Mutational analysis of a minibinder against a STAS/SEC14 domain-containing protein

The target was a STAS/SEC14 domain-containing protein from Archangiaceae.

Target sequence: MPAMPFCTFDDSLWPLLRLRVVGEASKPQFEEYLKVSGSYFHRGEPHVVISDLLHVGMISAELRRRQAEWTALHEGIIRRTLLGNAFVLNKAPFFRLGLNILLHLNPPSWPYVVVSDMEPALAWAVVRLEDAGLREPAERIRRHFGLRLVSRSG

Starting minibinder: MDEKYFDKEEYKEFLKAGRKVIRKYLKKLGEKDDVSDEEVDKYIEENEEDLKKSYVQTYFHPPLR

The two are predicted to dock like this:
Amino acid sequence: MPAMPFCTFDDSLWPLLRLRVVGEASKPQFEEYLKVSGSYFHRGEPHVVISDLLHVGMISAELRRRQAEWTALHEGIIRRTLLGNAFVLNKAPFFRLGLNILLHLNPPSWPYVVVSDMEPALAWAVVRLEDAGLREPAERIRRHFGLRLVSRSG
Amino acid sequence: MDEKYFDKEEYKEFLKAGRKVIRKYLKKLGEKDDVSDEEVDKYIEENEEDLKKSYVQTYFHPPLR
Repeated sequence: MPAMPFCTFDDSLWPLLRLRVVGEASKPQFEEYLKVSGSYFHRGEPHVVISDLLHVGMISAELRRRQAEWTALHEGIIRRTLLGNAFVLNKAPFFRLGLNILLHLNPPSWPYVVVSDMEPALAWAVVRLEDAGLREPAERIRRHFGLRLVSRSG
Repeated sequence: MDEKYFDKEEYKEFLKAGRKVIRKYLKKLGEKDDVSDEEVDKYIEENEEDLKKSYVQTYFHPPLR
């Protein structure tokens, strides 16, 4: 199989951060993902995340434990900076049921939404930014995706 | 491998928490106020492979862990 990046980050519309997770991670790929994630949180700036998980594969128990440890260590900076996380996930009923079970077992301490497409994720993220007083970035993002989506048939 | 994705004790916790979620789902589906433990058990038994798949695929979420 060709080597594919496990996770890519797009900060071009900061304070909107979009990440996309594809397939499974090797341990080095997972550690890199955690390191880059940490660099964004350590900016210390209010921001919103869209997590595109439509194509995520299976993650080993070892890496899931590593994620949990990492999140616990960074809880403080995450709570102070993360305005919310929109998860773009598969519509399949059992995938959604499993996620609902996970969320019941270990609910996030920060705002989140689960959607099936990018458009509702973007709309939610813009509202989070507006509610935090970041109106200029929210306007810029709204304009950018209007052009990207060709919504005006311009 | 299945073995590297699956933690027995973690999965037990997932299913334990899952009973409440499944009960709520079955109440909605059947338009009724009560769902027995036997109904929940039957659902889990009939759908166990899909539940296992969803468990390994969903536990990754960075802010959720």

All structures and outcomes described here were computational predictions rather than measurements.

The first candidate changed lysine 20 to glutamate and proline 62 to phenylalanine. Lys20, in the binder's first helix, had only grazed target His104, while Pro62, in its C-terminal loop, had rested against target Tyr33 and Gln67. The pair probably left the binder holding the target more tightly, and this candidate became the incumbent. Glu20 made no lasting contact, whereas Phe62 lay against target Leu53, Phe87, Leu89 and Leu102. Burial of the ring among these nonpolar residues was a plausible cause, although neither mutation was tested alone.

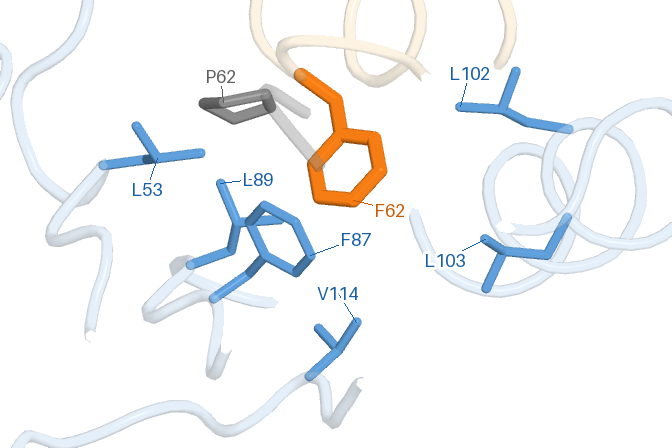
Proline 62 to phenylalanine near target Leu53, Phe87, Leu89 and Leu102, with the old side chain gray, the new one orange and target residues blue. These views use one predicted model apiece and draw its polar contacts as dashes; the text goes by what most predictions agree on, which may be fewer bonds.

The next candidate changed tyrosine 59 to threonine and leucine 64 to proline. Tyr59, in the second helix, had packed against target Arg64 and Leu102; the binder's Leu64 had brushed target Gln67. With both installed, the binder was predicted to be far inferior, and the incumbent stood. The pose shifted, Thr59 scarcely reached tyrosine's former partners, and Pro64 had no steady contact. A smaller side chain and a stiffer tail may together have unseated this end of the binder.

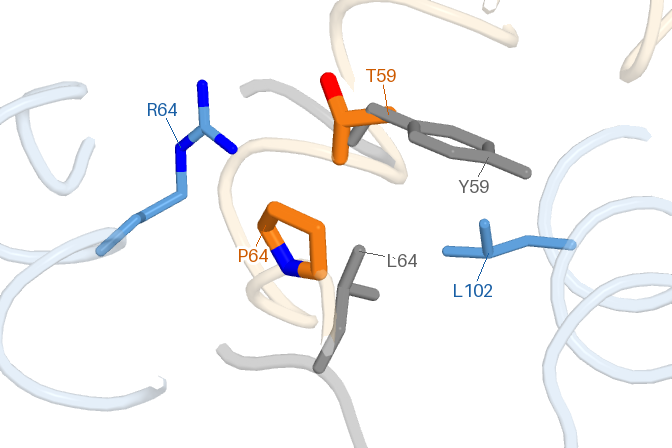
Tyrosine 59 to threonine and leucine 64 to proline, shown with target Arg64 and Leu102.

Histidine 61, which lay against target Met58 late in the second helix, was then mutated to isoleucine. According to the model, this likely diminished binding, and it was not retained. Ile61 reached target Leu53, Phe87 and Leu89, but the pose moved, and binder Lys53, Thr58 and Phe60 lost packing against target Phe94, Gly98 and Met58, respectively. Those losses may have outweighed the new hydrophobic contacts.

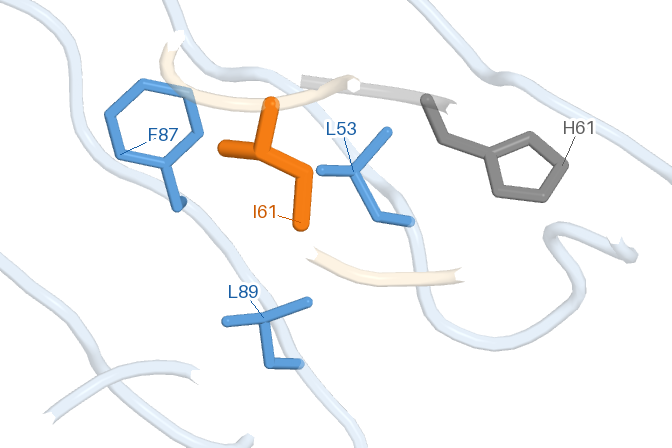
Histidine 61 to isoleucine beside target Leu53, Phe87 and Leu89.

Another candidate combined tyrosine 5 to phenylalanine with phenylalanine 62 to leucine. Tyr5, in the N-terminal loop, had hydrogen-bonded to target Glu24 and lain along Met58, Ile59 and Ser60; Phe62 had occupied the target's patch around Phe87. When the pair was modeled, the complex was destabilized, so the incumbent remained. Phe5 preserved the packing but lacked a hydroxyl for Glu24, and Leu62 touched only target Leu103. Either loss could have been responsible.

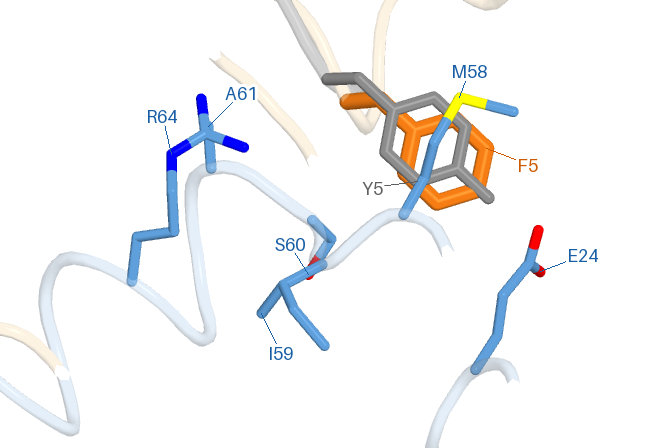
Tyrosine 5 to phenylalanine with target Glu24, Met58, Ile59 and Ser60.

In the first helix, glutamate 10 to isoleucine, alanine 17 to glutamine and valine 21 to lysine were introduced together. Glu10 had formed a salt bridge with target Arg64, Ala17 had touched target Leu105, and Val21 had sat against target Asn100, Ile101 and His104. Predicted affinity turned out much lower, and the candidate was discarded. No reliable pose emerged, so new contacts could not be assigned. Removing the charge pair while placing long polar side chains against a largely nonpolar helix may have disrupted docking.

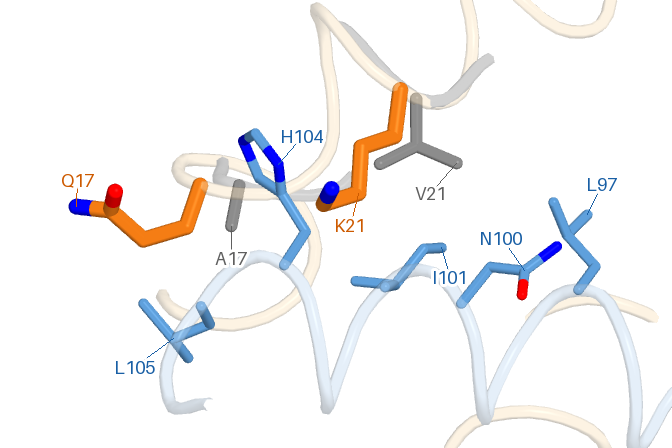
Alanine 17 to glutamine and valine 21 to lysine, laid onto the incumbent's pose near target Ile101, His104 and Leu105.

Lysine 53 to glutamine and serine 54 to threonine followed. Both of these second-helix residues had packed against target Phe94, and Ser54 had also hydrogen-bonded to its backbone. The mutations probably left the binder gripping far less tightly, and neither was kept. Gln53 made no persistent contact, while Thr54 retained the hydrogen bond and also touched target Gly98. Binder Phe60 lost a backbone hydrogen bond to target Ile59, suggesting that the disturbance had spread along the helix.

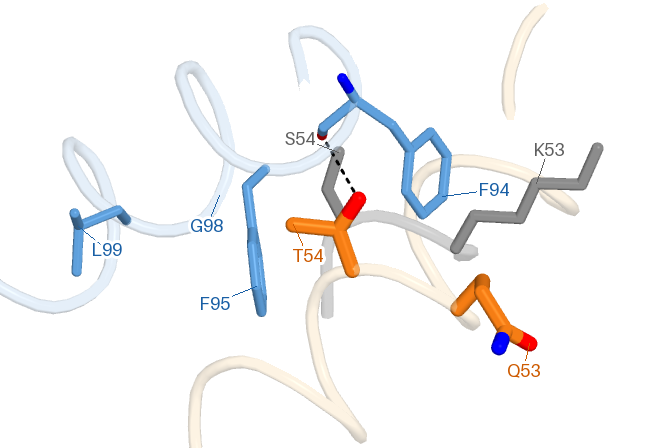
Lysine 53 to glutamine and serine 54 to threonine near target Phe94 and Gly98.

The following candidate changed tyrosine 43 to phenylalanine, threonine 58 to valine and histidine 61 to isoleucine, all in the second helix. Tyr43 had no stable partner, Thr58 had lain against target Phe95, Gly98 and Leu102, and His61 against target Met58. With these installed, the binder was predicted to be superior, and it became the incumbent. In a shifted pose, Phe43 met target Phe94 and Leu97, Val58 added target Leu99, and Ile61 reached target Leu53, Phe87, Leu89 and Phe95. Each mutation removed a polar group, which would be costly to bury against this surface. Since Ile61 alone had been unfavorable, the gain apparently required at least one of its companions.

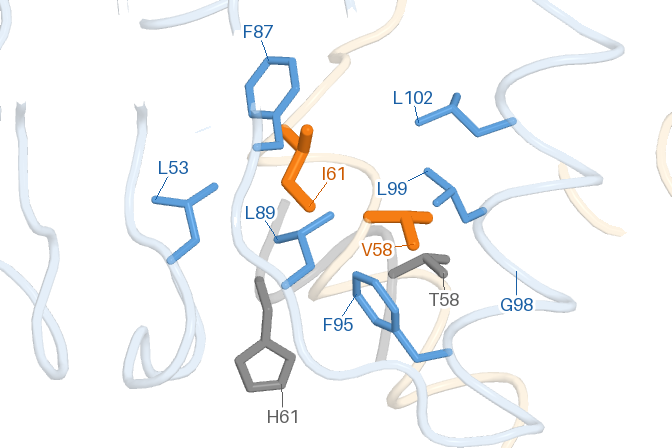
Threonine 58 to valine and histidine 61 to isoleucine among target Leu53, Phe87, Leu89, Phe95 and Leu99.

Phenylalanine 6 to valine was next paired with alanine 17 to glycine. Phe6, in the N-terminal loop, had just reached target Ala61, and Ala17 had rested on target Leu105. The model indicated that the pair likely enhanced binding, and both mutations entered the incumbent. Val6 had no steady partner, and Gly17 only skimmed target His104 and Leu105, so the contacts did not explain the gain.

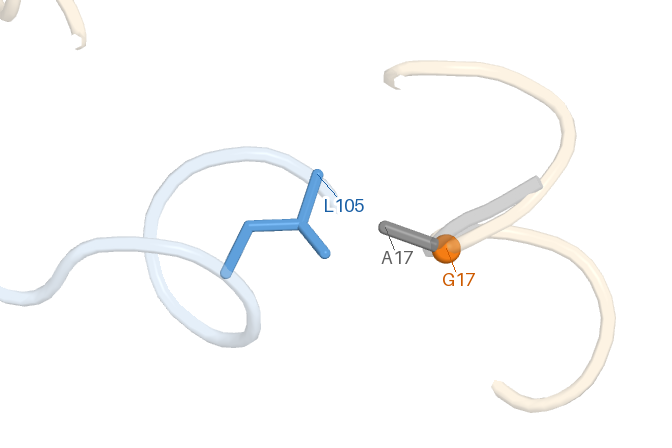
Alanine 17 to glycine opposite target Leu105.

Isoleucine 61, seated against target Leu53, Phe87, Leu89 and Phe95, was then changed to methionine. When this was modeled, the complex was destabilized, and isoleucine was retained. Met61 kept only Leu53 and Phe87, and binder Ser54 and Val58 lost their contacts with target Gly98. In this background, a compact branched side chain seemingly fitted better than a flexible linear one.

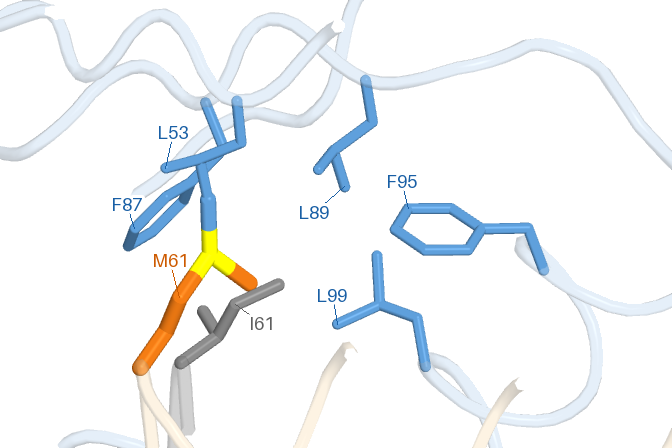
Isoleucine 61 to methionine with target Leu53, Phe87, Leu89 and Phe95.

Tyrosine 59 to threonine was revisited on its own, with Tyr59 now packing only against target Leu102. Computed affinity turned out higher, and the candidate replaced the incumbent. Thr59 kept Leu102 and hydrogen-bonded to target Arg64, while the backbone of binder Leu64 gained a hydrogen bond to target Asn106. These bonds probably contributed. The contrast with the earlier attempt suggested that the effect of threonine depended on the surrounding mutations.

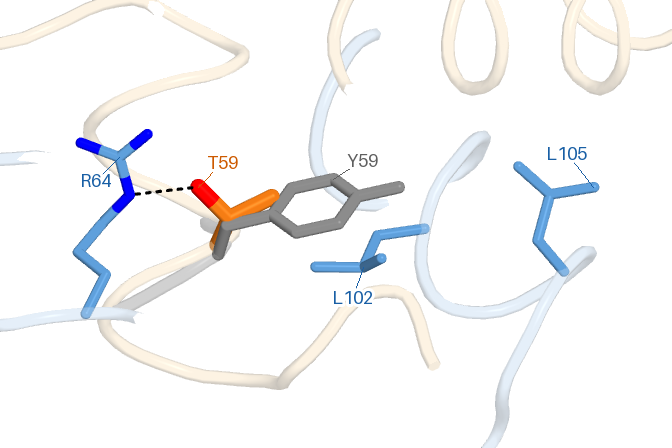
Tyrosine 59 to threonine near target Arg64 and Leu102.

A further candidate changed glutamate 31 to glycine and arginine 65 to lysine. Glu31, between the binder's helices, had no regular target contact, and the terminal Arg65 had grazed target Asn106. The binder probably held the target about as tightly as before, and the incumbent stayed. The replacements were similarly detached, consistent with both positions lying outside the main interface.

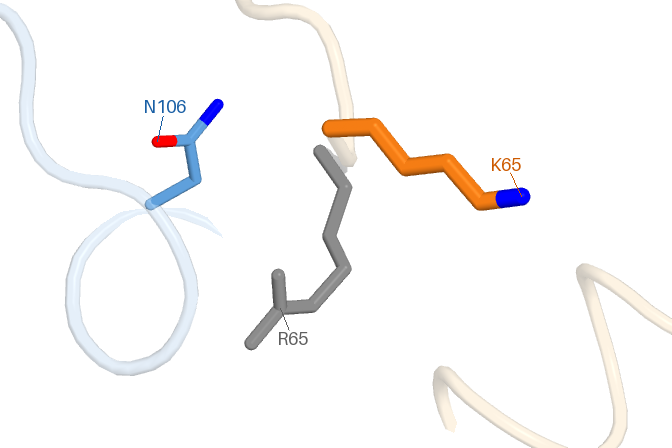
Arginine 65 to lysine beside target Asn106.

Aspartate 33 to glutamate was combined with leucine 64 to proline. Asp33, in the connecting loop, had no steady contact; Leu64 had packed against target Leu102 and Leu105, with its backbone bonded to Asn106. With both installed, the binder was predicted to be roughly equivalent, and neither was adopted. Glu33 remained uninvolved and Pro64 only brushed target Ala68 and Asn106. Binder Glu10 switched its salt bridge from target Arg64 to Arg65, one of several adjustments that may have offset the lost packing.

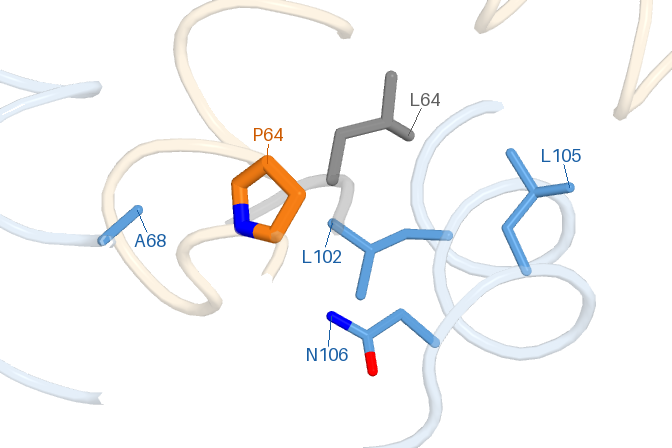
Leucine 64 to proline with target Ala68, Leu102, Leu105 and Asn106.

Isoleucine 22 to glycine and phenylalanine 62 to tyrosine came next. Ile22, in the first helix, had contacted target Leu97 and Ile101, and Phe62 had nestled among target Phe87, Leu99, Leu102, Leu103 and Pro108. By the model's account, binding was likely much diminished, and the incumbent was kept. Gly22 hardly reached Leu97, while Tyr62 moved toward target Trp110 and hydrogen-bonded to the backbone of Pro107 and Ser109. The hydroxyl may have drawn the ring from its nonpolar site, but glycine also removed packing and could have weakened the helix.

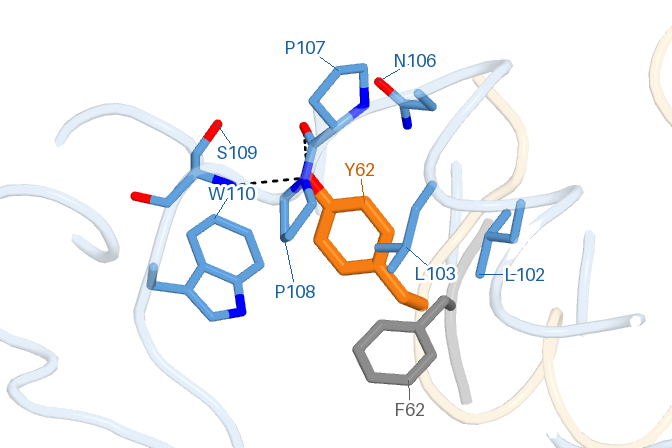
Phenylalanine 62 to tyrosine near target Leu102, Leu103, Pro107, Ser109 and Trp110.

Another candidate changed aspartate 50 to glutamine, serine 54 to alanine and leucine 64 to proline. Asp50, in the second helix, had touched target Phe94; Ser54 had hydrogen-bonded to the backbone of target Phe94 and Gly98; and Leu64 had contacted target Leu102, Leu105 and Asn106. When these were modeled, the complex was essentially unaffected, leaving the incumbent in place. Gln50 packed against target Pro93 and Phe94, Ala54 against Phe94, and Pro64 again made only glancing contact. The serine's hydrogen bonds appeared dispensable in this combination.

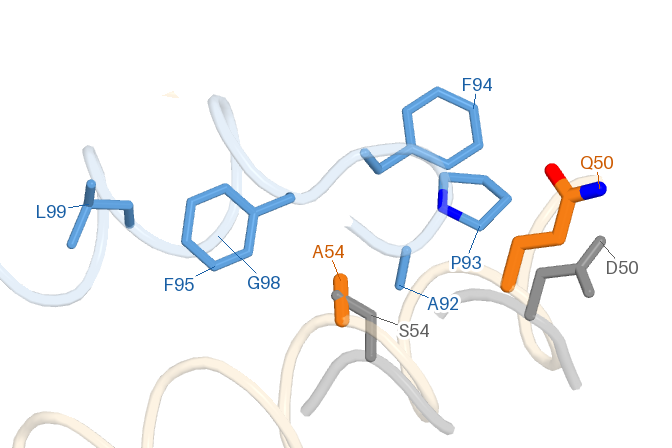
Aspartate 50 to glutamine and serine 54 to alanine near target Pro93, Phe94 and Gly98.

Leucine 64, with those same target partners, was then mutated to isoleucine alone. Predicted affinity turned out lower, and leucine was retained. Ile64 kept target Leu102 and the bond to Asn106 but lost Leu105. That loss was an incomplete explanation, because proline had surrendered more without an evident penalty.

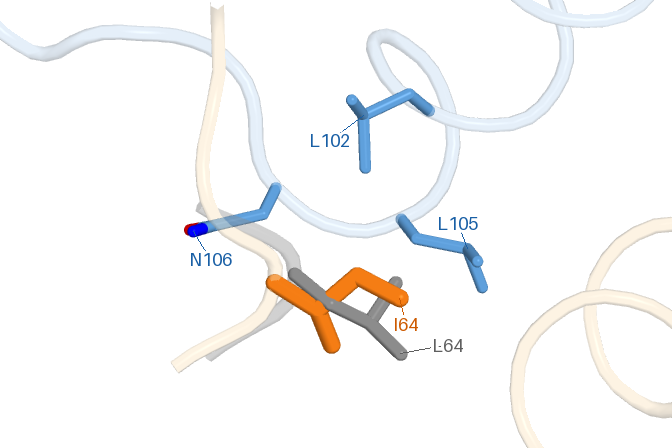
Leucine 64 to isoleucine with target Leu102, Leu105 and Asn106.

Aspartate 50, which rested against target Phe94, was also changed to glutamine by itself. This probably left the binder attached about as tightly, and the incumbent stood. Gln50 touched the same ring, suggesting that the contact did not depend on charge.

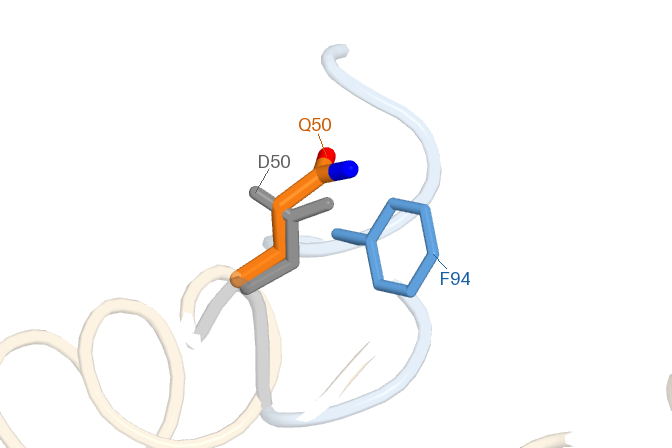
Aspartate 50 to glutamine beside target Phe94.

Proline 63, a tail residue whose backbone hydrogen-bonded to target Asn106, was mutated to leucine. With leucine installed, the binder was predicted to be far inferior, and the mutation was rejected. Leu63 lay against target Arg64, Gln67 and Ala68, with backbone bonds to Gln67 and Thr71. Binder Phe60 lost its hold on target Gln67, and binder Glu10 its salt bridge. Proline's rigidity had probably kept the tail in a path compatible with those contacts.

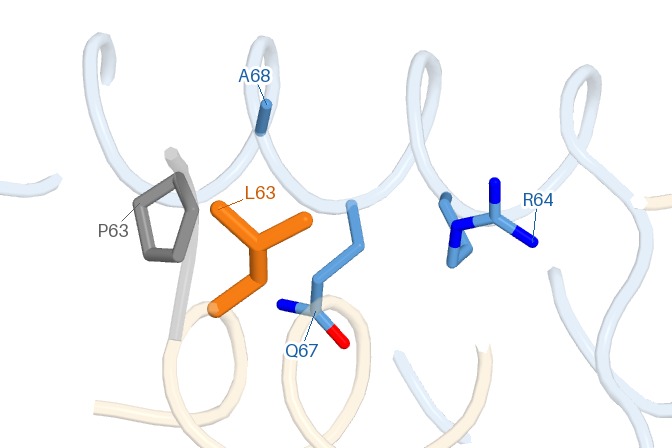
Proline 63 to leucine near target Arg64, Gln67 and Ala68.

The best design overall thus carried Val6, Gly17, Glu20, Phe43, Val58, Thr59, Ile61 and Phe62. It was predicted to bind far better than the starting design, with a confidently modeled interface.

Final design: MDEKYVDKEEYKEFLKGGREVIRKYLKKLGEKDDVSDEEVDKFIEENEEDLKKSYVQVTFIFPLR

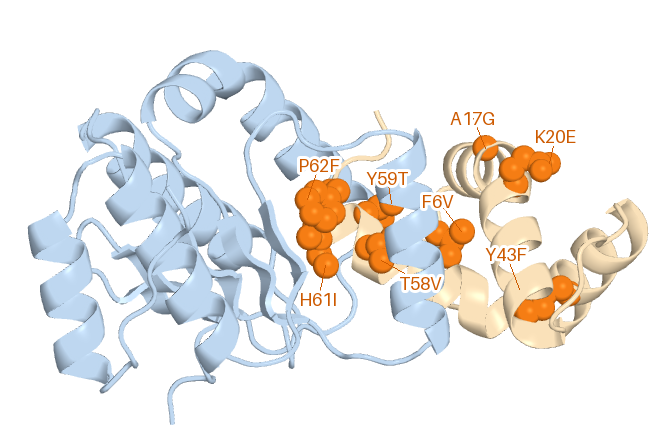
The final complex, with the target pale blue, the binder pale orange and side chains that differ from the start as orange spheres.

Overall, the predictions favored nonpolar side chains against the target helix spanning Phe94 to Leu105 and the adjoining Leu53, Phe87 and Leu89. The binder supplied these through Phe14, Val21, Ile22, Phe43, Val58, Ile61 and Phe62, with Phe60 lodged near target Tyr33 and Ile59. Isoleucine at 61 was favored only alongside Phe43 and Val58, and most other assignments rested on combined mutations. Polar partners accompanied this core: binder Tyr5 for target Glu24, and binder Glu10 and, in the improved background, Thr59 for target Arg64. Proline at 63 appeared to shape the tail, whereas binder positions 31, 33, 50 and 65 tolerated the changes tried.

The predictions argued against methionine at 61, leucine at 63 and isoleucine at 64. Less directly, they also disfavored leucine or tyrosine at 62, long polar side chains at 17 and 21, glycine at 22, and the pairing of Gln53 with Thr54.